# A minibinder against a TusE/DsrC/DsvC family sulfur relay protein

Target sequence: MPEVQFGGKTFVVDEDGFIDSYTNWSQEWVQFVKKEEGIDELTAEHQDVIRVLREYYEKNGIAPMVRVLSKVTGFKLKHIYELFPSGPGKGACKMAGLPKPTGCV

Starting binder sequence: GEEESESERKIVRRFAELIEKLIKKLLKLEKDDDDGGDDSEDKREIKRMLKKLEKAVENSDINEIYKMYILDTIRLVKEELLEEEEDN

Backbone model:
Amino acid sequence: MPEVQFGGKTFVVDEDGFIDSYTNWSQEWVQFVKKEEGIDELTAEHQDVIRVLREYYEKNGIAPMVRVLSKVTGFKLKHIYELFPSGPGKGACKMAGLPKPTGCV
Amino acid sequence: GEEESESERKIVRRFAELIEKLIKKLLKLEKDDDDGGDDSEDKREIKRMLKKLEKAVENSDINEIYKMYILDTIRLVKEELLEEEEDN
Repeated sequence: MPEVQFGGKTFVVDEDGFIDSYTNWSQEWVQFVKKEEGIDELTAEHQDVIRVLREYYEKNGIAPMVRVLSKVTGFKLKHIYELFPSGPGKGACKMAGLPKPTGCV
Repeated sequence: GEEESESERKIVRRFAELIEKLIKKLLKLEKDDDDGGDDSEDKREIKRMLKKLEKAVENSDINEIYKMYILDTIRLVKEELLEEEEDN
């Protein structure tokens, strides 16, 4: 399994760079993905997206559809791409520590 | 089995990658906005590709959950990034 070292921590990741366990998520992981995405500053809107994703995953065991994410956050798809340049899947779900969402962008 | 599940994930991943490419193209066109001479042609091609992709997903044997996610994403793209799915 590949590994990523950041902020004094080591993360085991899958071949696409997603953290291997939801429970290994931490603020160091968030900062790593922030740097990887080229995001200058994590705003309250970024944190809202992450919170919604993690809460949904905790209850349902799967990432929400993009439409559900958009509806709950109030952010249109375009805005989600503005917040996370790699999109709701490779960007937001990755930062939220969810496993790679096979059916999501 | 495990091989079937892996094959299914590869198919779904390819659908998602195609959709992502089309989304990024649409977002770029939106930024280049107005007076772009051939935007109409690019949008028509993207609409055509989305229709083909939608049909491919519908006809695939992938799990219904993945099918639902992908088709709803395509629908969302049409609603938010393409002005109208149908004008006629």

Nothing here was measured experimentally: all structures and binding effects were computational predictions.

## Around target M65 and R67

In trial 1, predicted affinity for the target decreased after the binder mutations Y66→T and D72→Q, so the starting design remained the current lead. Y66 had rested against target T102, whereas threonine found no stable partner. Q72 still touched target R67 but lost the aspartate's salt bridge to it and its contact with target M65. Either mutation could have been responsible.

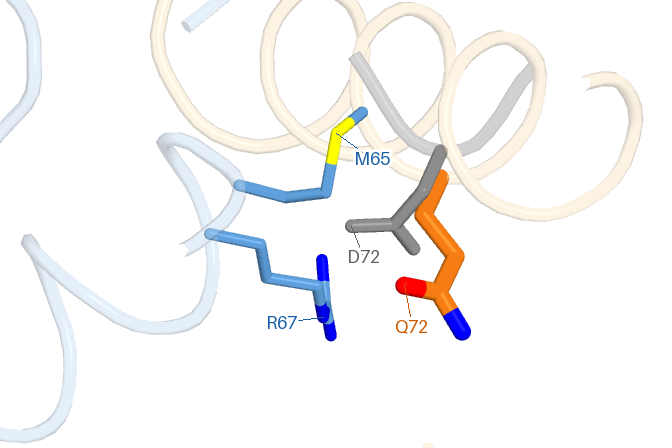
Binder D72→Q beside target M65 and R67, with the old side chain in gray, the new one in orange and target residues in blue. In every panel, a dashed line is a polar contact in that particular model; some don't hold up in repeat predictions, and the text doesn't count them.

In trial 2, the binder with Y69→M, L76→A and E80→A was predicted to underperform the current lead by a wide margin. Y69 had hydrogen-bonded to the target's A63 backbone and lain against its M65, G103 and C104; methionine kept only M65. A76 retained the leucine's partners, but A80 lost both the contact with target K76 and the hydrogen bond to target L77's backbone.

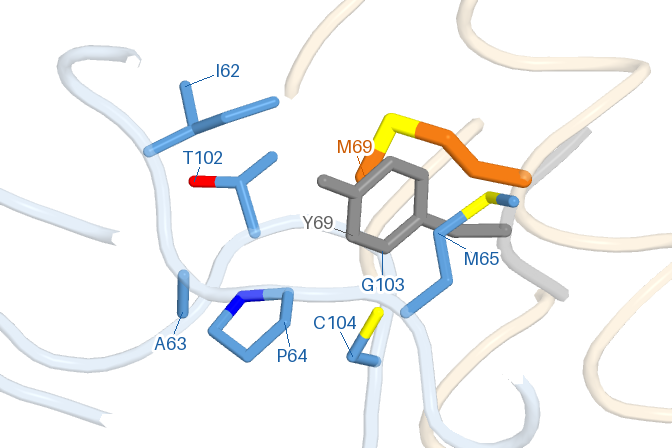
Binder Y69→M with target I62–M65 and T102–C104.

The R9→H, I19→E and L81→F variant in trial 3 showed essentially unchanged predicted binding and was not kept. Binder positions 9 and 19 let go of target T102 and V105, respectively, while the larger F81 reached target K78. Gains and losses may have cancelled, or each may have mattered little.

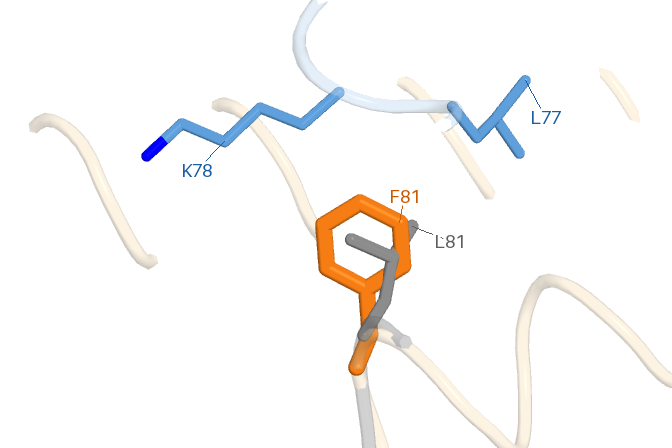
Binder L81→F with target L77 and K78.

In trial 4, the combined V12→A, K24→R and Y69→F change was neutral for predicted binding and was not retained. A12 only grazed target T102, while R24 formed hydrogen bonds to the target backbone at P85 and S86. Lacking the tyrosine hydroxyl, F69 lost the bond to target A63, although its ring sat against target P64, M65 and C104.

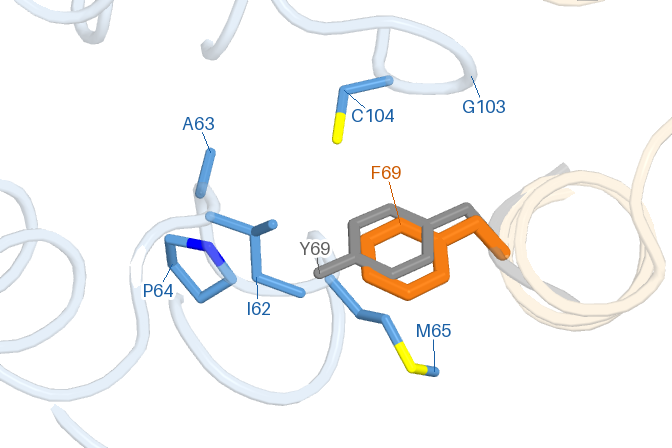
Binder Y69→F with target I62–M65, G103 and C104.

Computed affinity fell below that of the current lead in trial 5, following I70→T, R75→Q and L76→E. The smaller T70 hardly reached target G103. Q75 removed a positive charge near target R67, and E76 added a salt bridge to that arginine but lost contact with target V66. Better charge pairing apparently did not make up for reduced nonpolar packing.

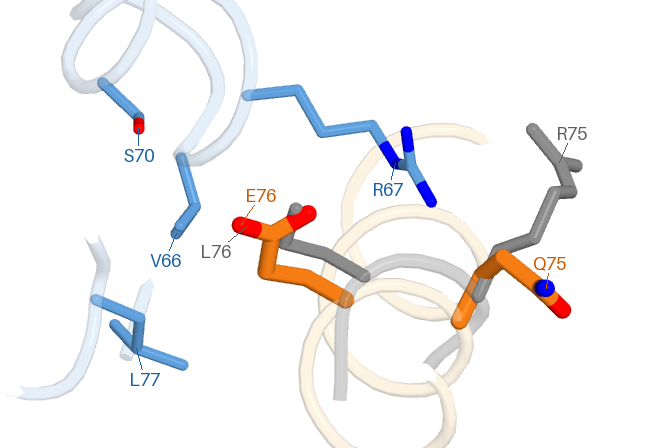
Binder L76→E and R75→Q with target V66, R67, S70 and L77.

## The end of binder helix 3 and target K76–K78

In trial 6, the binder with I19→G, K24→R and E80→Q was predicted to underperform the current lead. Q80 preserved the glutamate's contacts, and R24 again bonded to the backbone of target P85. G19 lost contact with target V105, as E19 had without a net penalty, so glycine's tendency to destabilize helices may have contributed. So may the loss of charge at position 80.

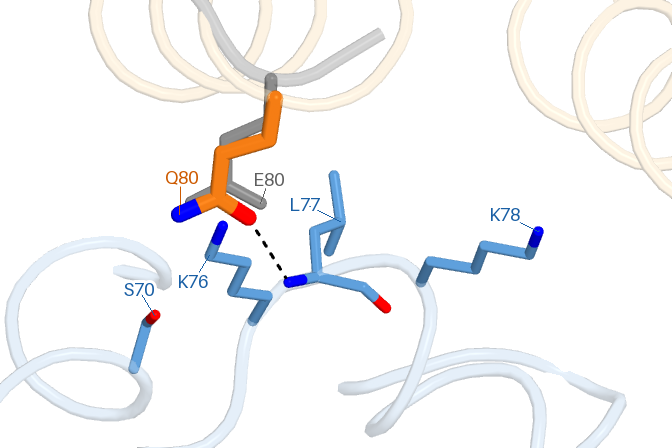
Binder E80→Q with target S70 and K76–K78.

Trial 7's E30→F, L76→F and E79→N variant showed about the same modelled binding, leaving the current lead in place. F30 stayed against target K78, and F76 extended the leucine's footprint to target S70 and L77. That broader packing may have offset the salt bridge to target R67 that N79 lost.

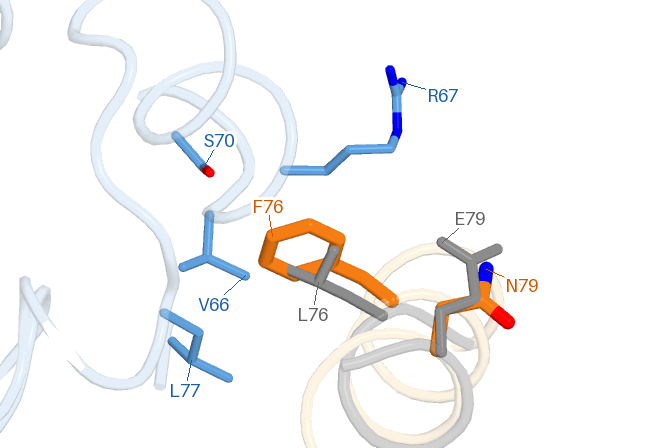
Binder L76→F and E79→N with target V66, R67, S70 and L77.

In trial 8, the L29→I, L71→V and R75→H change was predicted to be neutral for binding and was not adopted. Binder positions 29 and 71 had no lasting target contact before or after. H75 eased the like-charge pairing with target R67, without evident benefit.

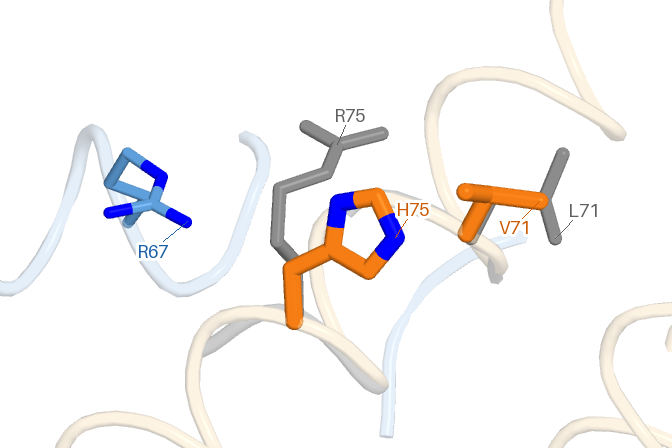
Binder R75→H and L71→V with target R67.

After D72→T and E80→L in trial 9, predicted affinity dropped far below that of the current lead. The mutations removed two carboxylates, one paired with target R67 and the other bonded to the backbone of target L77. The variant could not be placed reliably on the target, so its new contacts were unknown.

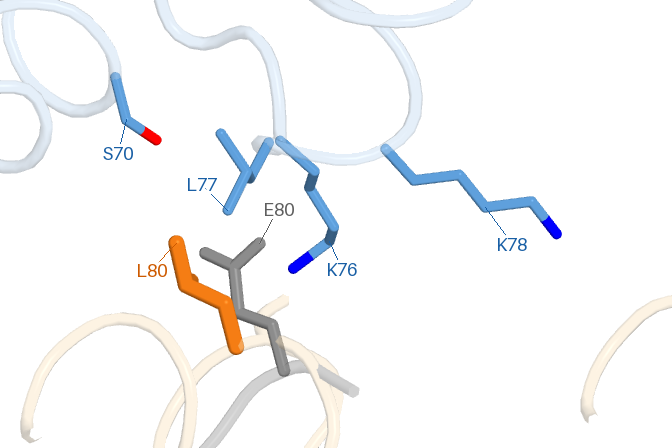
Binder E80→L with target S70 and K76–K78.

In trial 10, the binder with E80→D and L81→Q was predicted to fall well short of the current lead. The shorter D80 kept the hydrogen bond to target L77 but no longer lay against target K76, and Q81 lost the leucine's faint contacts with target L77 and K78. These modest differences did not readily explain so large a drop.

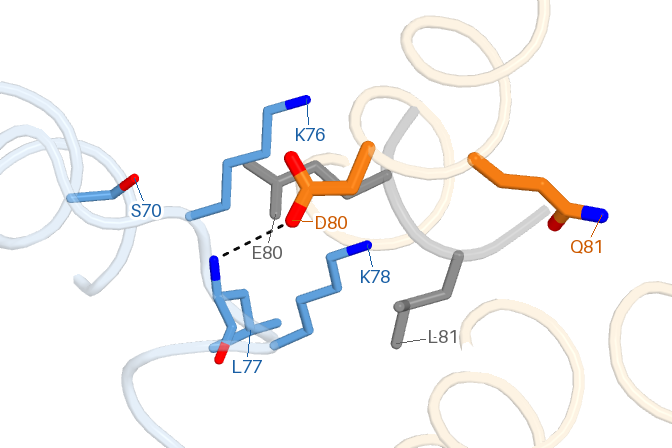
Binder E80→D and L81→Q with target S70 and K76–K78.

## The target's C-terminal tail and binder helix 3

The A16→S and E30→A variant in trial 11 showed largely unchanged predicted binding and was set aside. S16 merely brushed the target's tail, as alanine had. A30 gave up most of the contact with target K78, suggesting that the glutamate contributed little.

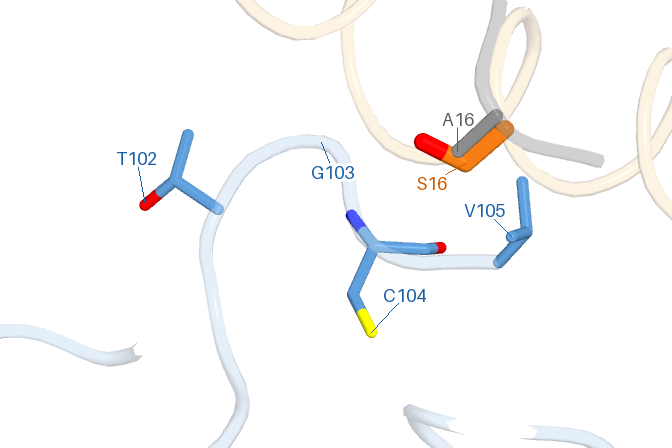
Binder A16→S with target T102–V105.

In trial 12, the E20→V, Y69→H and T73→E change helped predicted binding, and this variant became the current lead. V20 traded a salt bridge with target K90 for nonpolar contact with target V105. The longer E73 kept the threonine's contact with V105 and added a hydrogen bond to its backbone. H69 retained only target M65 as a partner. A firmer hold on the target's terminal residue was a plausible explanation, although no mutation was tested alone.

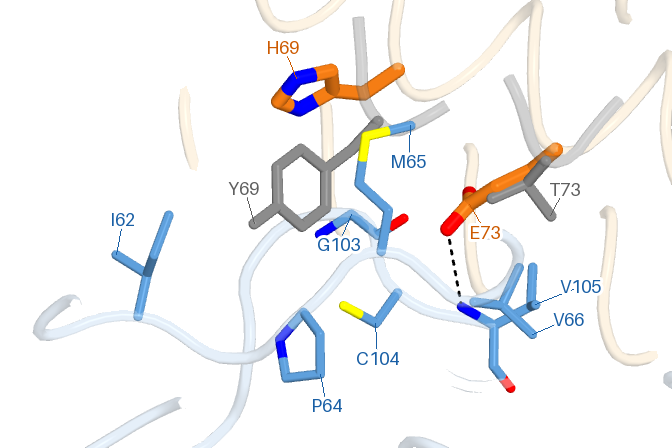
Binder Y69→H and T73→E with target I62, P64–V66 and G103–V105.

Against this new lead, predicted affinity decreased sharply in trial 13 after R13→H, I70→Q and D72→N. H13 withdrew from target K100 and T102, and polar Q70 scarcely met target G103. N72, similar to aspartate in size but uncharged, kept contact with target M65 and lost the salt bridge to target R67. Binder E73 also lost its bond to the tail.

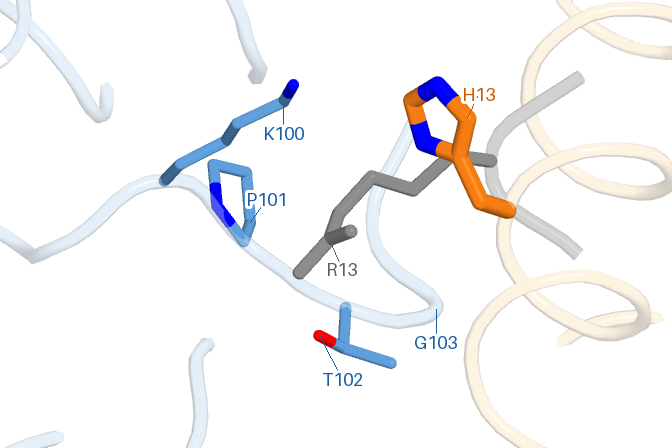
Binder R13→H with target K100–G103.

In trial 14, the binder with E17→K and E80→V was predicted to underperform the current lead severely. No reliable binding arrangement emerged. Valine's side chain could not have reproduced the hydrogen bond from E80 to target L77, and K17 put a positive charge at a position that had been near target K90. Either could have contributed.

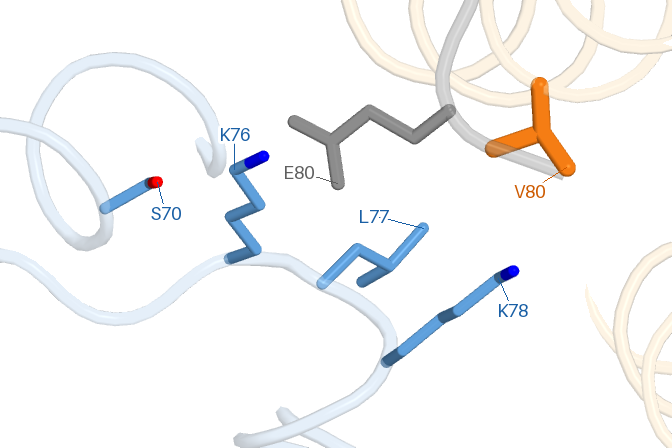
Binder E80→V with target S70 and K76–K78.

The E73→K and E79→D variant in trial 15 showed similar computed binding and was not carried forward. Despite the charge reversal, K73 still bonded to the backbone of target V105, and it also touched target V66 as the binder shifted. D79 preserved the salt bridge with target R67. A negative charge therefore seemed unnecessary at position 73.

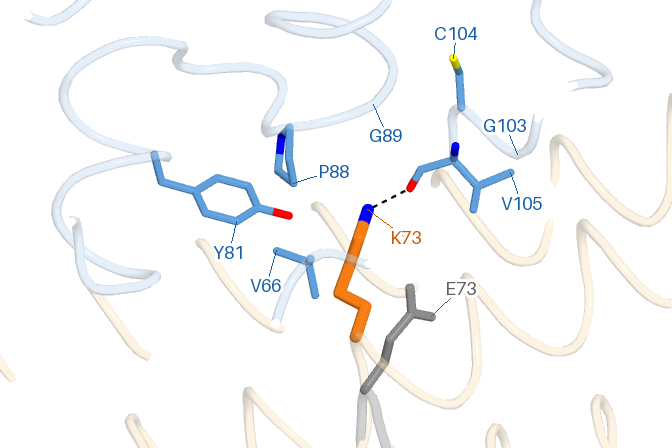
Binder E73→K with target V66, Y81, P88, G89 and G103–V105.

In trial 16, the E73→S, L76→W and E80→D change was neutral for predicted binding, and the current lead stood. S73 lost the hydrogen bond to target V105. W76 kept the leucine's partners, reached target L77, I80 and P88, and hydrogen-bonded to target S70. Unlike in trial 10, D80 held both target K76 and L77, so tolerance of aspartate appeared to depend on its neighbours.

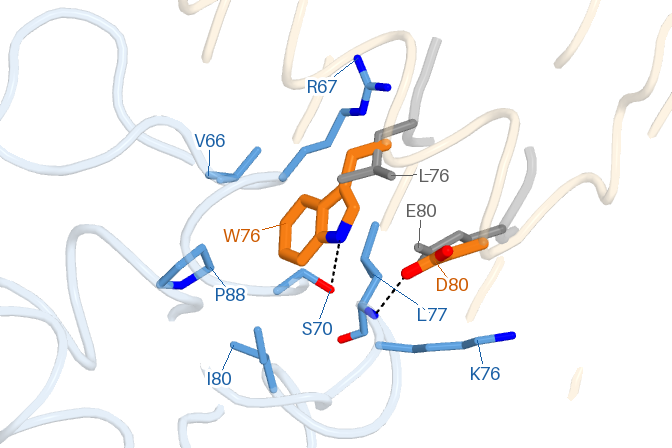
Binder L76→W and E80→D with target V66, R67, S70, K76, L77, I80 and P88.

## Binder helices 1 and 3 beside target Y81 and V105

Following A16→Y and I70→T in trial 17, expected affinity decreased relative to the current lead. Y16 lay against target G103 and C104, but T70 lost its contact with G103. Binder I19 and I23 parted from target V105, and E73 lost its hydrogen bond there. The bulky ring, the missing isoleucine or both may have loosened the hold on the tail.

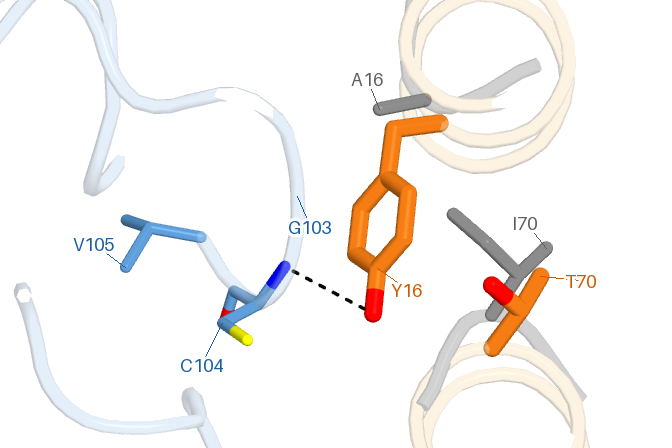
Binder A16→Y and I70→T with target G103–V105.

In trial 18, the binder with K24→R and V77→A was predicted to outbind the current lead and replaced it. R24 stayed against target Y81 and added a hydrogen bond to the backbone of target P85, an interaction well suited to a guanidinium group. A77, like valine, only skimmed target L77. The binder also shifted: its R13 left the like-charged target K100 and formed a salt bridge with target D16. K24→R had brought no net gain in trials 4 and 6, so the improvement could not be assigned to it alone.

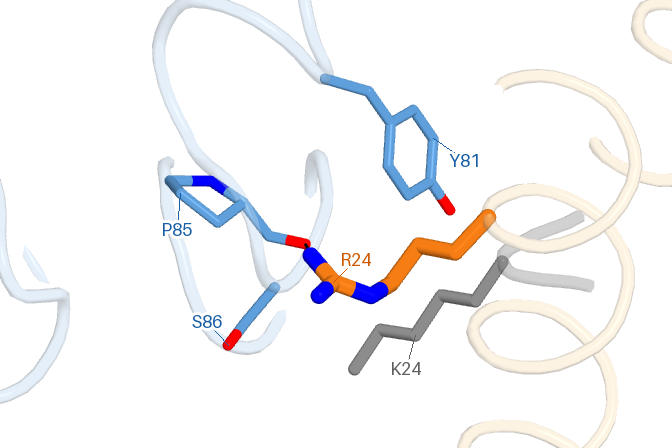
Binder K24→R with target Y81, P85 and S86.

The V12→A, V20→S and I70→R variant in trial 19 showed greatly reduced predicted binding and was dropped. V12 had made little contact, but S20 lost the valine's packing against target Y81 and S86. Binder position 70 moved from target V105 to target I62, A63 and M65 as the complex rearranged. Arginine's new contacts apparently could not replace the lost hydrophobic ones.

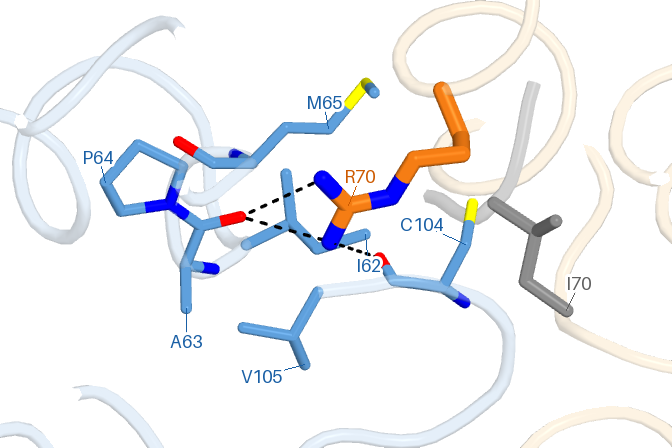
Binder I70→R with target I62–M65, C104 and V105, with the old binder superimposed on the new pose.

## The complete interface

The best design overall came from trial 18. It carried E20→V, K24→R, Y69→H, T73→E and V77→A, had a confidently modelled interface, and was predicted to bind better than the starting design.

Final binder sequence: GEEESESERKIVRRFAELIVKLIRKLLKLEKDDDDGGDDSEDKREIKRMLKKLEKAVENSDINEIYKMHILDEIRLAKEELLEEEEDN

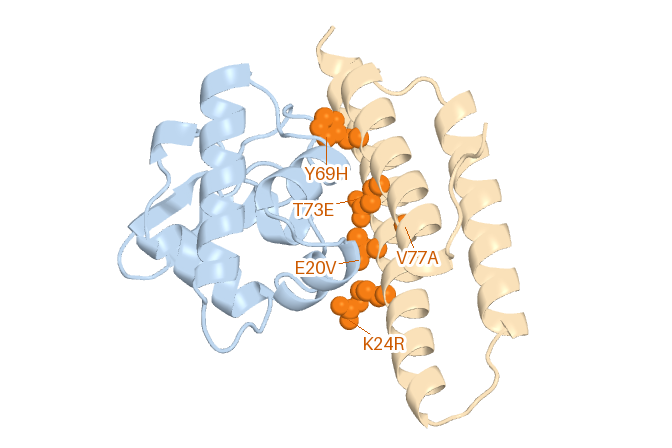
The final complex, with the target in pale blue, the binder in pale orange and side chains that differ from the start as orange spheres.

The predictions favored two acidic anchors on binder helix 3, although mutations always came in groups and individual roles remained inferences. D72 paired with target R67 and bonded to the target backbone at V66 and R67, while E80 bonded to the backbone of target L77. Between them, position 76 suited a large hydrophobic residue: leucine, phenylalanine or tryptophan. The target's tail favored isoleucine at binder position 70, and the surface around target M65 accepted tyrosine, phenylalanine or histidine at position 69.

On helix 1, the favored design set nonpolar V20, I23 and L27 against target Y81, with R24 reaching the backbone of target P85 and R13 pairing with target D16. Binder positions 30, 73 and 79 tolerated varied side chains. The mutations to avoid were those that appeared only in variants with weaker predicted binding, especially an uncharged residue at 72 or 80, a polar or charged one at 70, and alanine or glutamate at 76.